# Tuning a minibinder against a nitroreductase

The target is the oxygen-insensitive NAD(P)H nitroreductase from Bacteroidota.

Target sequence: MNLIEILKWRYATKAYNNIKVTEEKVDQILEAINLSASSCGLQSYRVFVVSNPEIQKKLGADSYNGQIHSCSHLLVFAAFTDISSTYIDNYIAMTEKQRGLDAGALSGFRNGLHSYFSAINEEQKALWAAKQAYIALGTALIAAAELKVDATPIEGFNASIIDAVLGLKEKGLHSTVILALGYRDLEKDYMATMKKVRLPINEMITKVY

Starting minibinder: GEIVFKTKKEFIDFLKEKLGENPEEIIKKAAEIVRRNGGNFEEAEKELSKIIKDKELLEAILDYIIQKNRQIQ

The two are predicted to dock like this:
Amino acid sequence: MNLIEILKWRYATKAYNNIKVTEEKVDQILEAINLSASSCGLQSYRVFVVSNPEIQKKLGADSYNGQIHSCSHLLVFAAFTDISSTYIDNYIAMTEKQRGLDAGALSGFRNGLHSYFSAINEEQKALWAAKQAYIALGTALIAAAELKVDATPIEGFNASIIDAVLGLKEKGLHSTVILALGYRDLEKDYMATMKKVRLPINEMITKVY
Amino acid sequence: GEIVFKTKKEFIDFLKEKLGENPEEIIKKAAEIVRRNGGNFEEAEKELSKIIKDKELLEAILDYIIQKNRQIQ
């Protein structure tokens, strides 16, 4: 199937059966996430993979989204709450090393990052980081669909509960979106046979020549 | 959705005012009906309207549950 066909095939799955996604397929989705583009390449988010049913139940507390508990694997996308000077320095050093450059070769870029993040407040940094996590979510949706794994991205969860259960605050993280992975239950999922609804393409897209 | 509630407390307080009693059971019942219908809010509304006759109250309850059930489509 080509990309357009897999995107027509997937939808926000409403009910999961009891079949587990293989670790091989989960690992491929996770690799795709790590290859996702991010602003400045900073990857200002982390992903937590949960497959323990008792933990999934805790994460779904105060939520009406049953997929949190019933899915095979739950991915929690957690965005940075701050972009620290230390993080920037470590990122630049890693980039120099991986590209085979001398230490300090990217000092102009490093100084630009420090200047930019020193000029914006904590709320702006957190929003900036959350946008990067959503790019990674988009990559995950495509990767799952390519593997014929069903996925439900969910915003309806209690972030304070997820952050507490996973200890995210102490790690400088905040949960921003979660992704249930599994396989659709054709008997229970009322959306499995419904047409995907999108705007007419000429209402979504304006070409400027 | 005429009314947007930022907290569960605000929603509960609104319902208490409309009902004159603690609304926790009706909220639980409404949430169960939505889950039983697989998140199909049209079917859930039909079922709920048999229990909740006040249109404003029905809409407020459904709007709250929709916010708590938000998914990326």
């Amino acid at each position: 199937m080509n990309l357009i066909e897999i995107l027509k095939w997937r939808y926000a799955t409403k009910a999961y059966n009891n079949i587990k996604v293989t670790e091989e397929k989960v690992d491929q989705i996770l690799e795709a996430i790590n290859l996702s583009a991010s602003s400045c390449g900073l990857q200002s988010y982390r992903v937590f993979v949960v497959s323990n049913p008792e933990i999934q139940k805790k994460l779904g507390a105060d939520s009406y989204n049953g997929q949190i508990h019933s899915c095979s694997h739950l991915l929690v996308f957690a965005a940075f709450t701050d972009i620290s000077s230390t993080y920037i320095d470590n990122y630049i050093a890693m980039t120099e090393k991986q590209r085979g450059l001398d230490a300090g070769a990217l000092s102009g870029f490093r100084n630009g990052l420090h200047s930019y993040f020193s000029a914006i407040n904590e709320e702006q940094k957190a929003l900036w980081a959350a946008k990067q996590a959503y790019i990674a979510l988009g990559t995950a949706l495509i990767a799952a669909a390519e593997l014929k794994v069903d996925a439900t991205p969910i915003e309806g969860f209690n972030a304070s509960i997820i952050d507490a259960v996973l200890g995210l605050k102490e790690k400088g993280l905040h949960s921003t979106v979660i992704l249930a992975l599994g396989y659709r239950d054709l008997e229970k999922d009322y959306m499995a046979t419904m047409k995907k609804v999108r705007l007419p393409i000429n209402e979504m897209i304006t070409k400027v020549y | 959705g005429e009314i947007v509630f930022k907290t569960k407390k605000e929603f509960i307080d609104f319902l208490k005012e409309k009902l004159g009693e603690n609304p926790e059971e009706i909220i639980k019942k409404a949430a169960e009906i939505v889950r039983r219908n697989g998140g199909n809010f049209e079917e859930a509304e039909k079922e709920l309207s048999k229990i909740i006759k006040d249109k404003e109250l029905l809409e407020a309850i459904l709007d709250y549950i929709i916010q708590k059930n938000r998914q990326i489509q």

All structures and binding outcomes here are computed predictions, not laboratory measurements.

## The binder's tail and the end of helix 4

If I had to sum up the predicted effect of Arg70→Leu in a word, it'd be "worse". In the starting design, Arg70 sits in the binder's C-terminal tail, where its side chain forms a salt bridge with target Glu155 and its backbone hydrogen-bonds to those of Glu155 and Gly156. With leucine, the model cannot place the binder reliably, so the lost charge pair is only a likely cause. The starting design remains the reference, the one to beat.

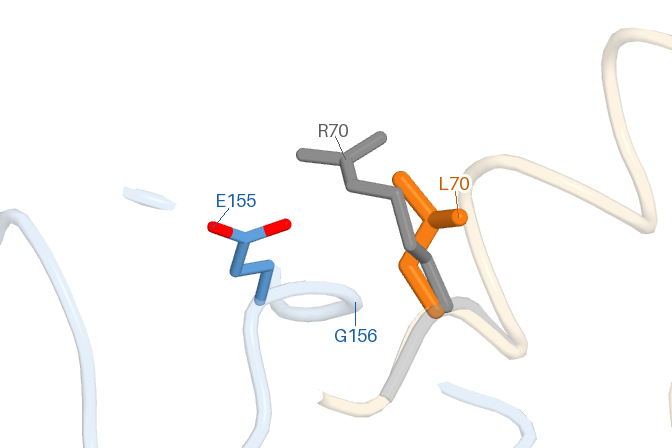
Arg70→Leu beside target Glu155 and Gly156, with the old side chain in gray, the new one in orange and target residues in blue. Dashes in these pictures mark polar contacts in a single prediction; a bond that most other predictions lack is treated as absent in the text.

Asn69→Ser, at the end of helix 4, leaves the design a stronger predicted binder. Asparagine rests against target Tyr64, while serine only grazes it. Elsewhere, binder Lys8 and the binder's own Tyr64 now reach target Asp62, and the Arg70 backbone bonds to target Asn65, although binder Lys68 loses a hydrogen bond to the Asp62 backbone. The smaller side chain may let its neighbors settle in. This candidate becomes the reference.

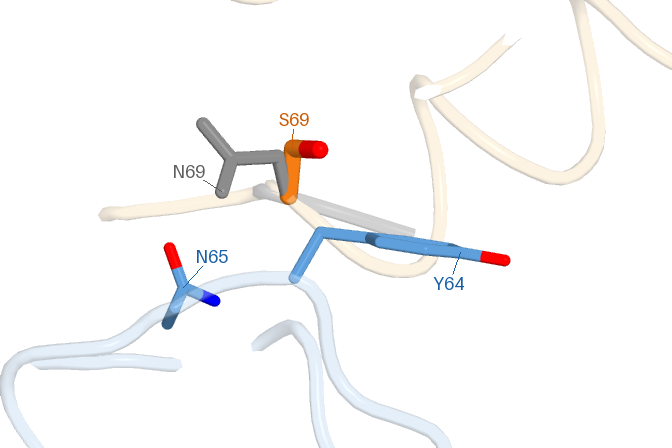
Asn69→Ser next to target Tyr64 and Asn65.

After Tyr64→Met and Ile65→Leu in helix 4, plus Gln71→Met in the tail, the computed affinity is lower. Both new helix residues still lie against target Tyr64, but binder position 64 loses its hydrogen bond to target Asp62. Gln71 bonds to target Lys14, Asn65 and Gln67, whereas methionine merely leans on Lys14 and Thr152. Removing an amide from such polar surroundings looks costly, though the three effects can't be separated.

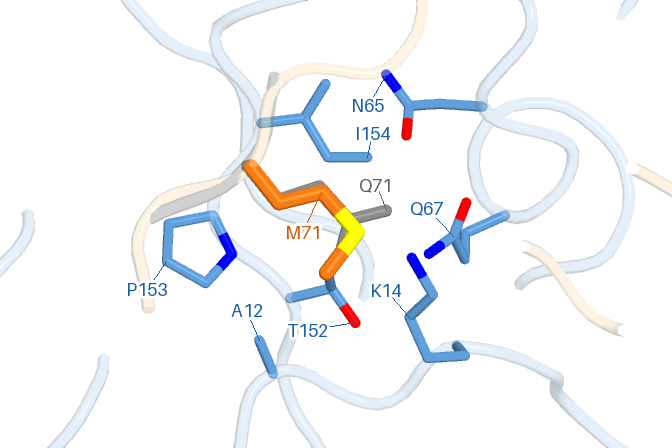
Gln71→Met among target residues including Lys14, Asn65, Gln67 and Thr152.

Our model estimates that Lys8→Ile in helix 1, Ile27→Phe in helix 2 and Arg70→Ile together diminish binding. Position 8 loses most of its contact with target Asp62, while Phe27 meets target Tyr64 more fully than isoleucine does. Ile70 keeps the backbone hydrogen bonds but cannot pair with the charge of target Glu155. The reference stays as it is.

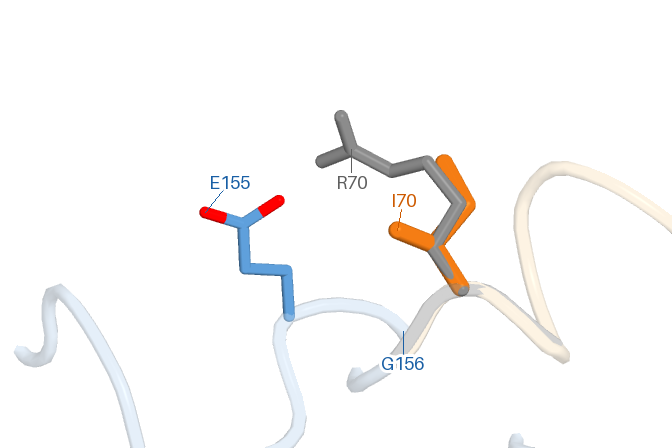
Arg70→Ile alongside target Glu155 and Gly156.

Now, when it comes to Lys68→Thr, Arg70→Met and Gln73→His, modelled binding gets worse. Thr68 and Met70 give up the salt bridges to target Asp62 and Glu155, respectively, and binder Tyr64 loses its bond to Asp62. At the tail's tip, His73 touches target Ala12 in place of a backbone bond to Arg198. Taking positive partners from two acidic residues is a plausible reason for the drop.

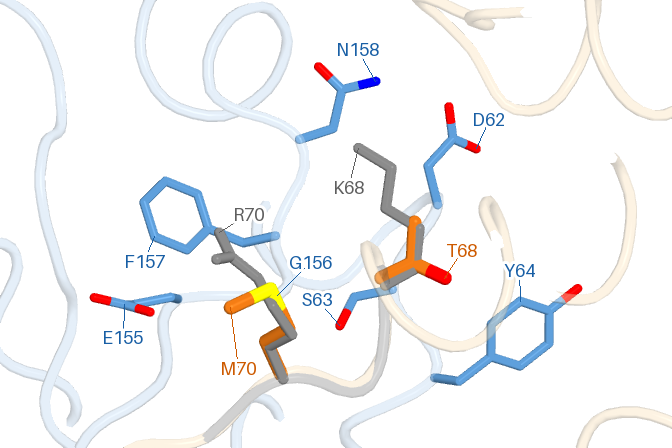
Lys68→Thr and Arg70→Met, with target residues including Asp62, Tyr64 and Glu155.

Introduced alone, Arg70→Ile is a predicted setback for binding. The backbone bonds to target Asn65, Glu155 and Gly156 all survive, as does the packing against Glu155. Only the salt bridge disappears. Together with the leucine result, this suggests that arginine's charge supplies something a hydrophobic side chain can't.

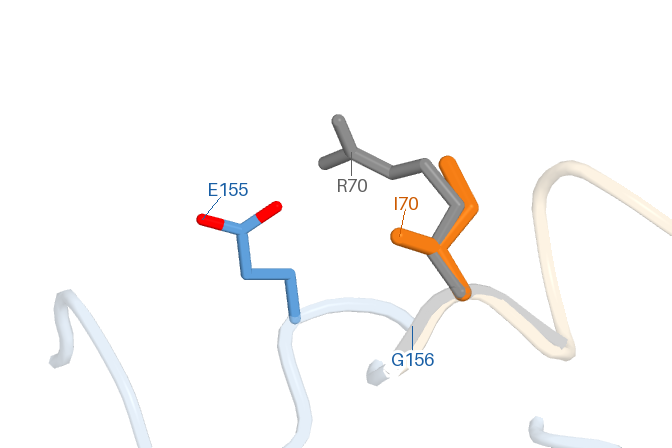
Arg70→Ile near target Glu155 and Gly156.

## Around target Asp62 and Tyr64, and along the tail

Summed up briefly, the prediction for Lys8→Tyr with binder Gln67→Ile is "far worse". In the reference, Lys8 lies against target Asp62, and binder Gln67, in helix 4, just brushes target Gly156. Both mutations replace flexible polar side chains with more hydrophobic ones. No dependable bound structure emerges, so the contacts can't say which does the damage.

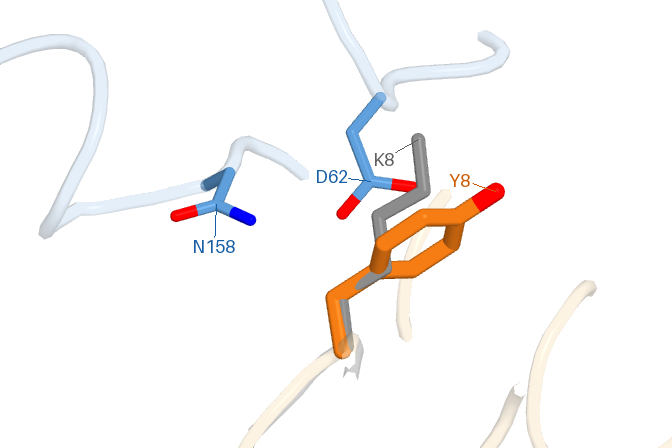
Lys8→Tyr, overlaid on the reference pose, near target Asp62 and Asn158.

Tyr64→Phe with Ile72→Thr leaves the design a much weaker binder in the model. In the reference, binder Tyr64 hydrogen-bonds to target Asp62, while Ile72 nestles against target Pro153 and Glu155 and pairs its backbone with that of Pro153. Phenylalanine lacks the hydroxyl, and threonine offers less nonpolar surface. Either could matter, but this candidate has no trustworthy pose to inspect.

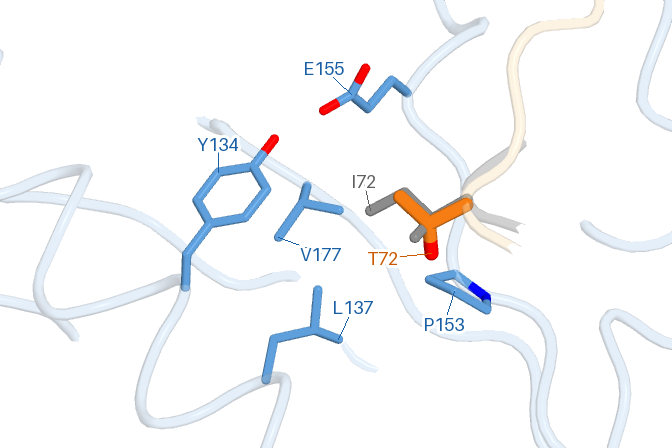
Ile72→Thr among target Tyr134, Leu137, Pro153, Glu155 and Val177.

After Tyr64→Val and Ile65→Gln, the expected affinity is lower. Binder Gln65 preserves isoleucine's contact with target Tyr64 and adds a hydrogen bond to it. Val64, however, makes no lasting contact with the target, and binder Lys8 slips off target Asp62. The new bond apparently doesn't make up for losing the large aromatic side chain.

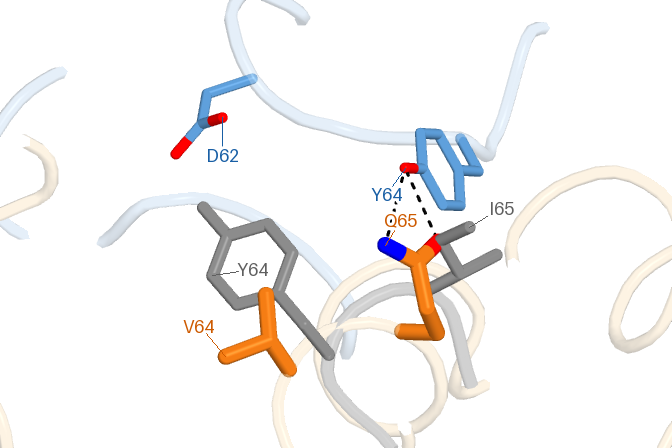
Binder mutations Tyr64→Val and Ile65→Gln opposite target Asp62 and Tyr64.

Our model estimates that Ile27→Leu leaves binding about the same. The two side chains are alike in size and greasiness, and both only skim target Tyr64. The reference keeps isoleucine.

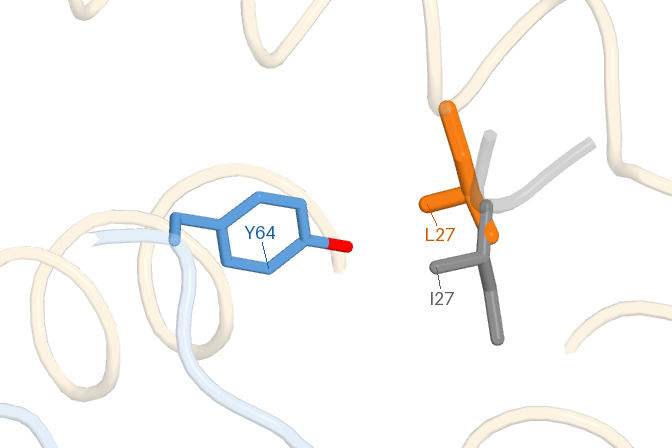
Ile27→Leu beside target Tyr64.

When it comes to Ile65→Phe, Lys68→Leu and Arg70→Phe, predicted binding gets far worse. These mutations remove the salt-bridging partners of target Asp62 and Glu155, and put a bulky ring where binder Ile65 meets target Tyr64. Lost charge and crowding are both possible causes, but the model finds no convincing complex to test them against.

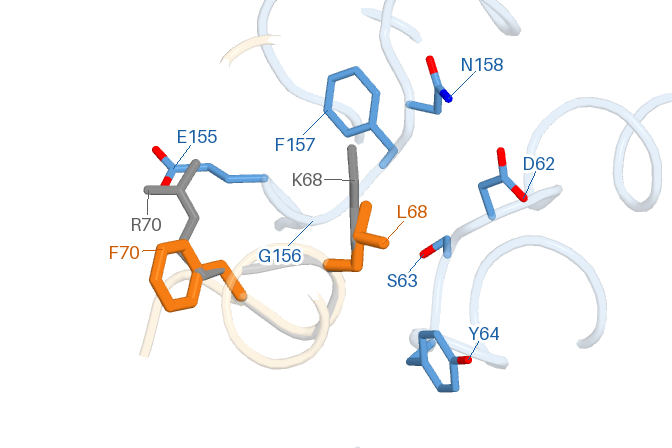
Lys68→Leu and Arg70→Phe, with target residues including Asp62, Tyr64 and Glu155.

Introduced together, Lys8→Ile and Ile27→Asn are an improvement for predicted binding. Where Lys8 touches only target Asp62, Ile8 spreads across Asp62, Ser63 and Tyr64 and adds a backbone hydrogen bond to Asp62. Asn27 turns a glancing contact with target Tyr64 into packing and a hydrogen bond, which suits a residue with both a ring and a hydroxyl. These gains seem to outweigh the losses: binder Tyr64 and Lys68 give up their polar links to Asp62, and Lys68 its backbone bond to target Tyr64. Both mutations join Ser69 in the reference, and neither can claim the credit alone.

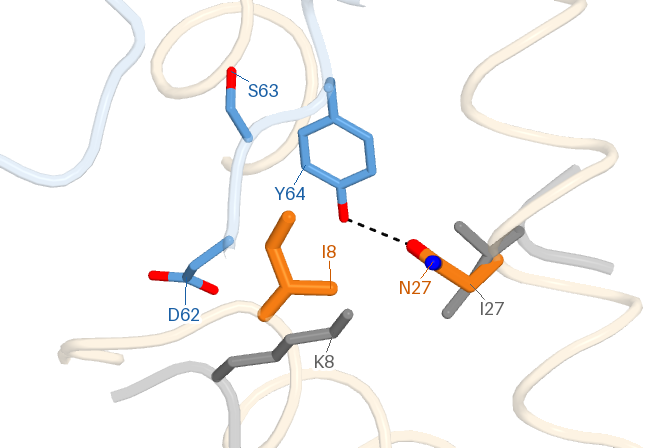
Lys8→Ile and Ile27→Asn by target Asp62, Ser63 and Tyr64, with the old binder overlaid on the new pose.

My word for Arg35→Gln, Tyr64→Phe and Gln73→Asp, going by the prediction, is "better". In helix 2, Arg35 contacts target Tyr190, whereas Gln35 bonds to the backbone of target Tyr64. Binder Phe64 keeps its ring against that tyrosine, and the hydroxyl it lacks is no longer bonding to target Asp62 in the reference anyway. Asp73 loses a backbone bond to target Arg198, while binder Lys68 regains its salt bridge and backbone bond. The individual contributions are unclear, and all three mutations carry forward.

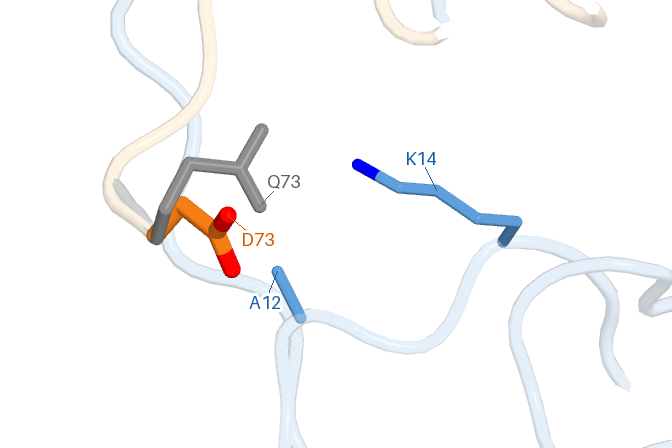
Gln73→Asp near target Ala12 and Lys14.

Glu45→Lys with Ile65→Val leaves the design a stronger predicted binder. Position 45, in helix 3, has no consistent target contact before or after, and the smaller Val65 still sits against target Tyr64. The visible gain is a salt bridge from binder Asp73 to target Lys14, though the contacts don't reveal which mutation brings it about. Both enter the reference.

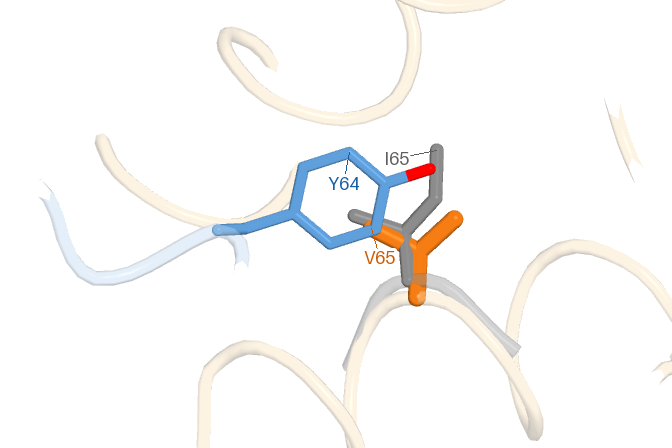
Ile65→Val beside target Tyr64.

After Ser69→Glu, the modelled affinity is lower. Glutamate presses on target Tyr64, which serine hardly reaches, but binder Gln35 loses its bond to that residue's backbone. Target Asn65 also loses its bond to the binder's Arg70 backbone and its packing with Gln71, which now touches target Ile154. As with asparagine, a larger side chain here may keep its neighbors from seating well. Serine stays.

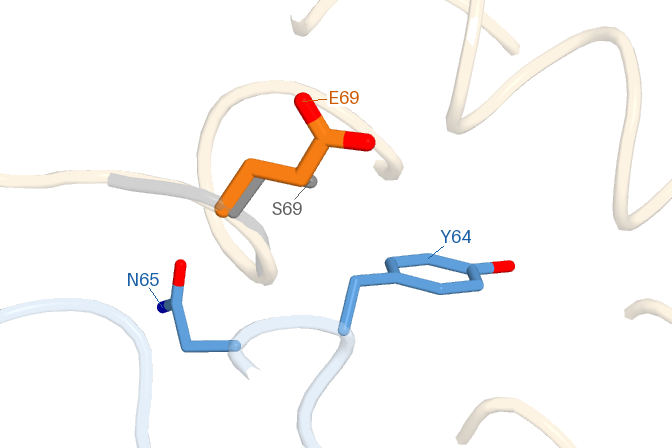
Ser69→Glu next to target Tyr64 and Asn65.

## The whole interface

The best design carries Lys8→Ile, Ile27→Asn, Arg35→Gln, Glu45→Lys, Tyr64→Phe, Ile65→Val, Asn69→Ser and Gln73→Asp. It is predicted to bind far better than the starting design, with a confidently modelled interface.

Final sequence: GEIVFKTIKEFIDFLKEKLGENPEEINKKAAEIVQRNGGNFEEAKKELSKIIKDKELLEAILDFVIQKSRQID

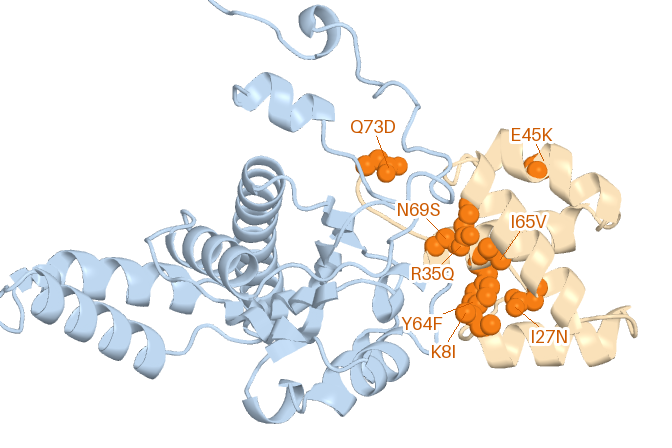
The final complex, with the target in pale blue, the binder in pale orange and side chains that differ from the start as orange spheres.

In the binder's tail, the predictions favor backbone pairing with target Pro153, Glu155 and Gly156, and most clearly an arginine at 70 to meet Glu155. Combined mutations also suggest keeping the Gln71 amide for target Lys14, Asn65 and Gln67, and nonpolar Ile72 against Pro153. An aspartate at 73 can add a charge pair with Lys14.

Around target Tyr64, they favor hydrophobic packing from binder Ile8, an aromatic ring at 64 and a compact Val65, with hydrogen bonds from the amides at 27 and 35. Binder Lys68 supplies a positive partner for target Asp62. These preferences come from grouped mutations, so they are less certain than the case for a small serine at 69. The predictions argue most directly against enlarging that serine or making position 70 hydrophobic, and more tentatively against stripping the charge from 68 or the amide from 71.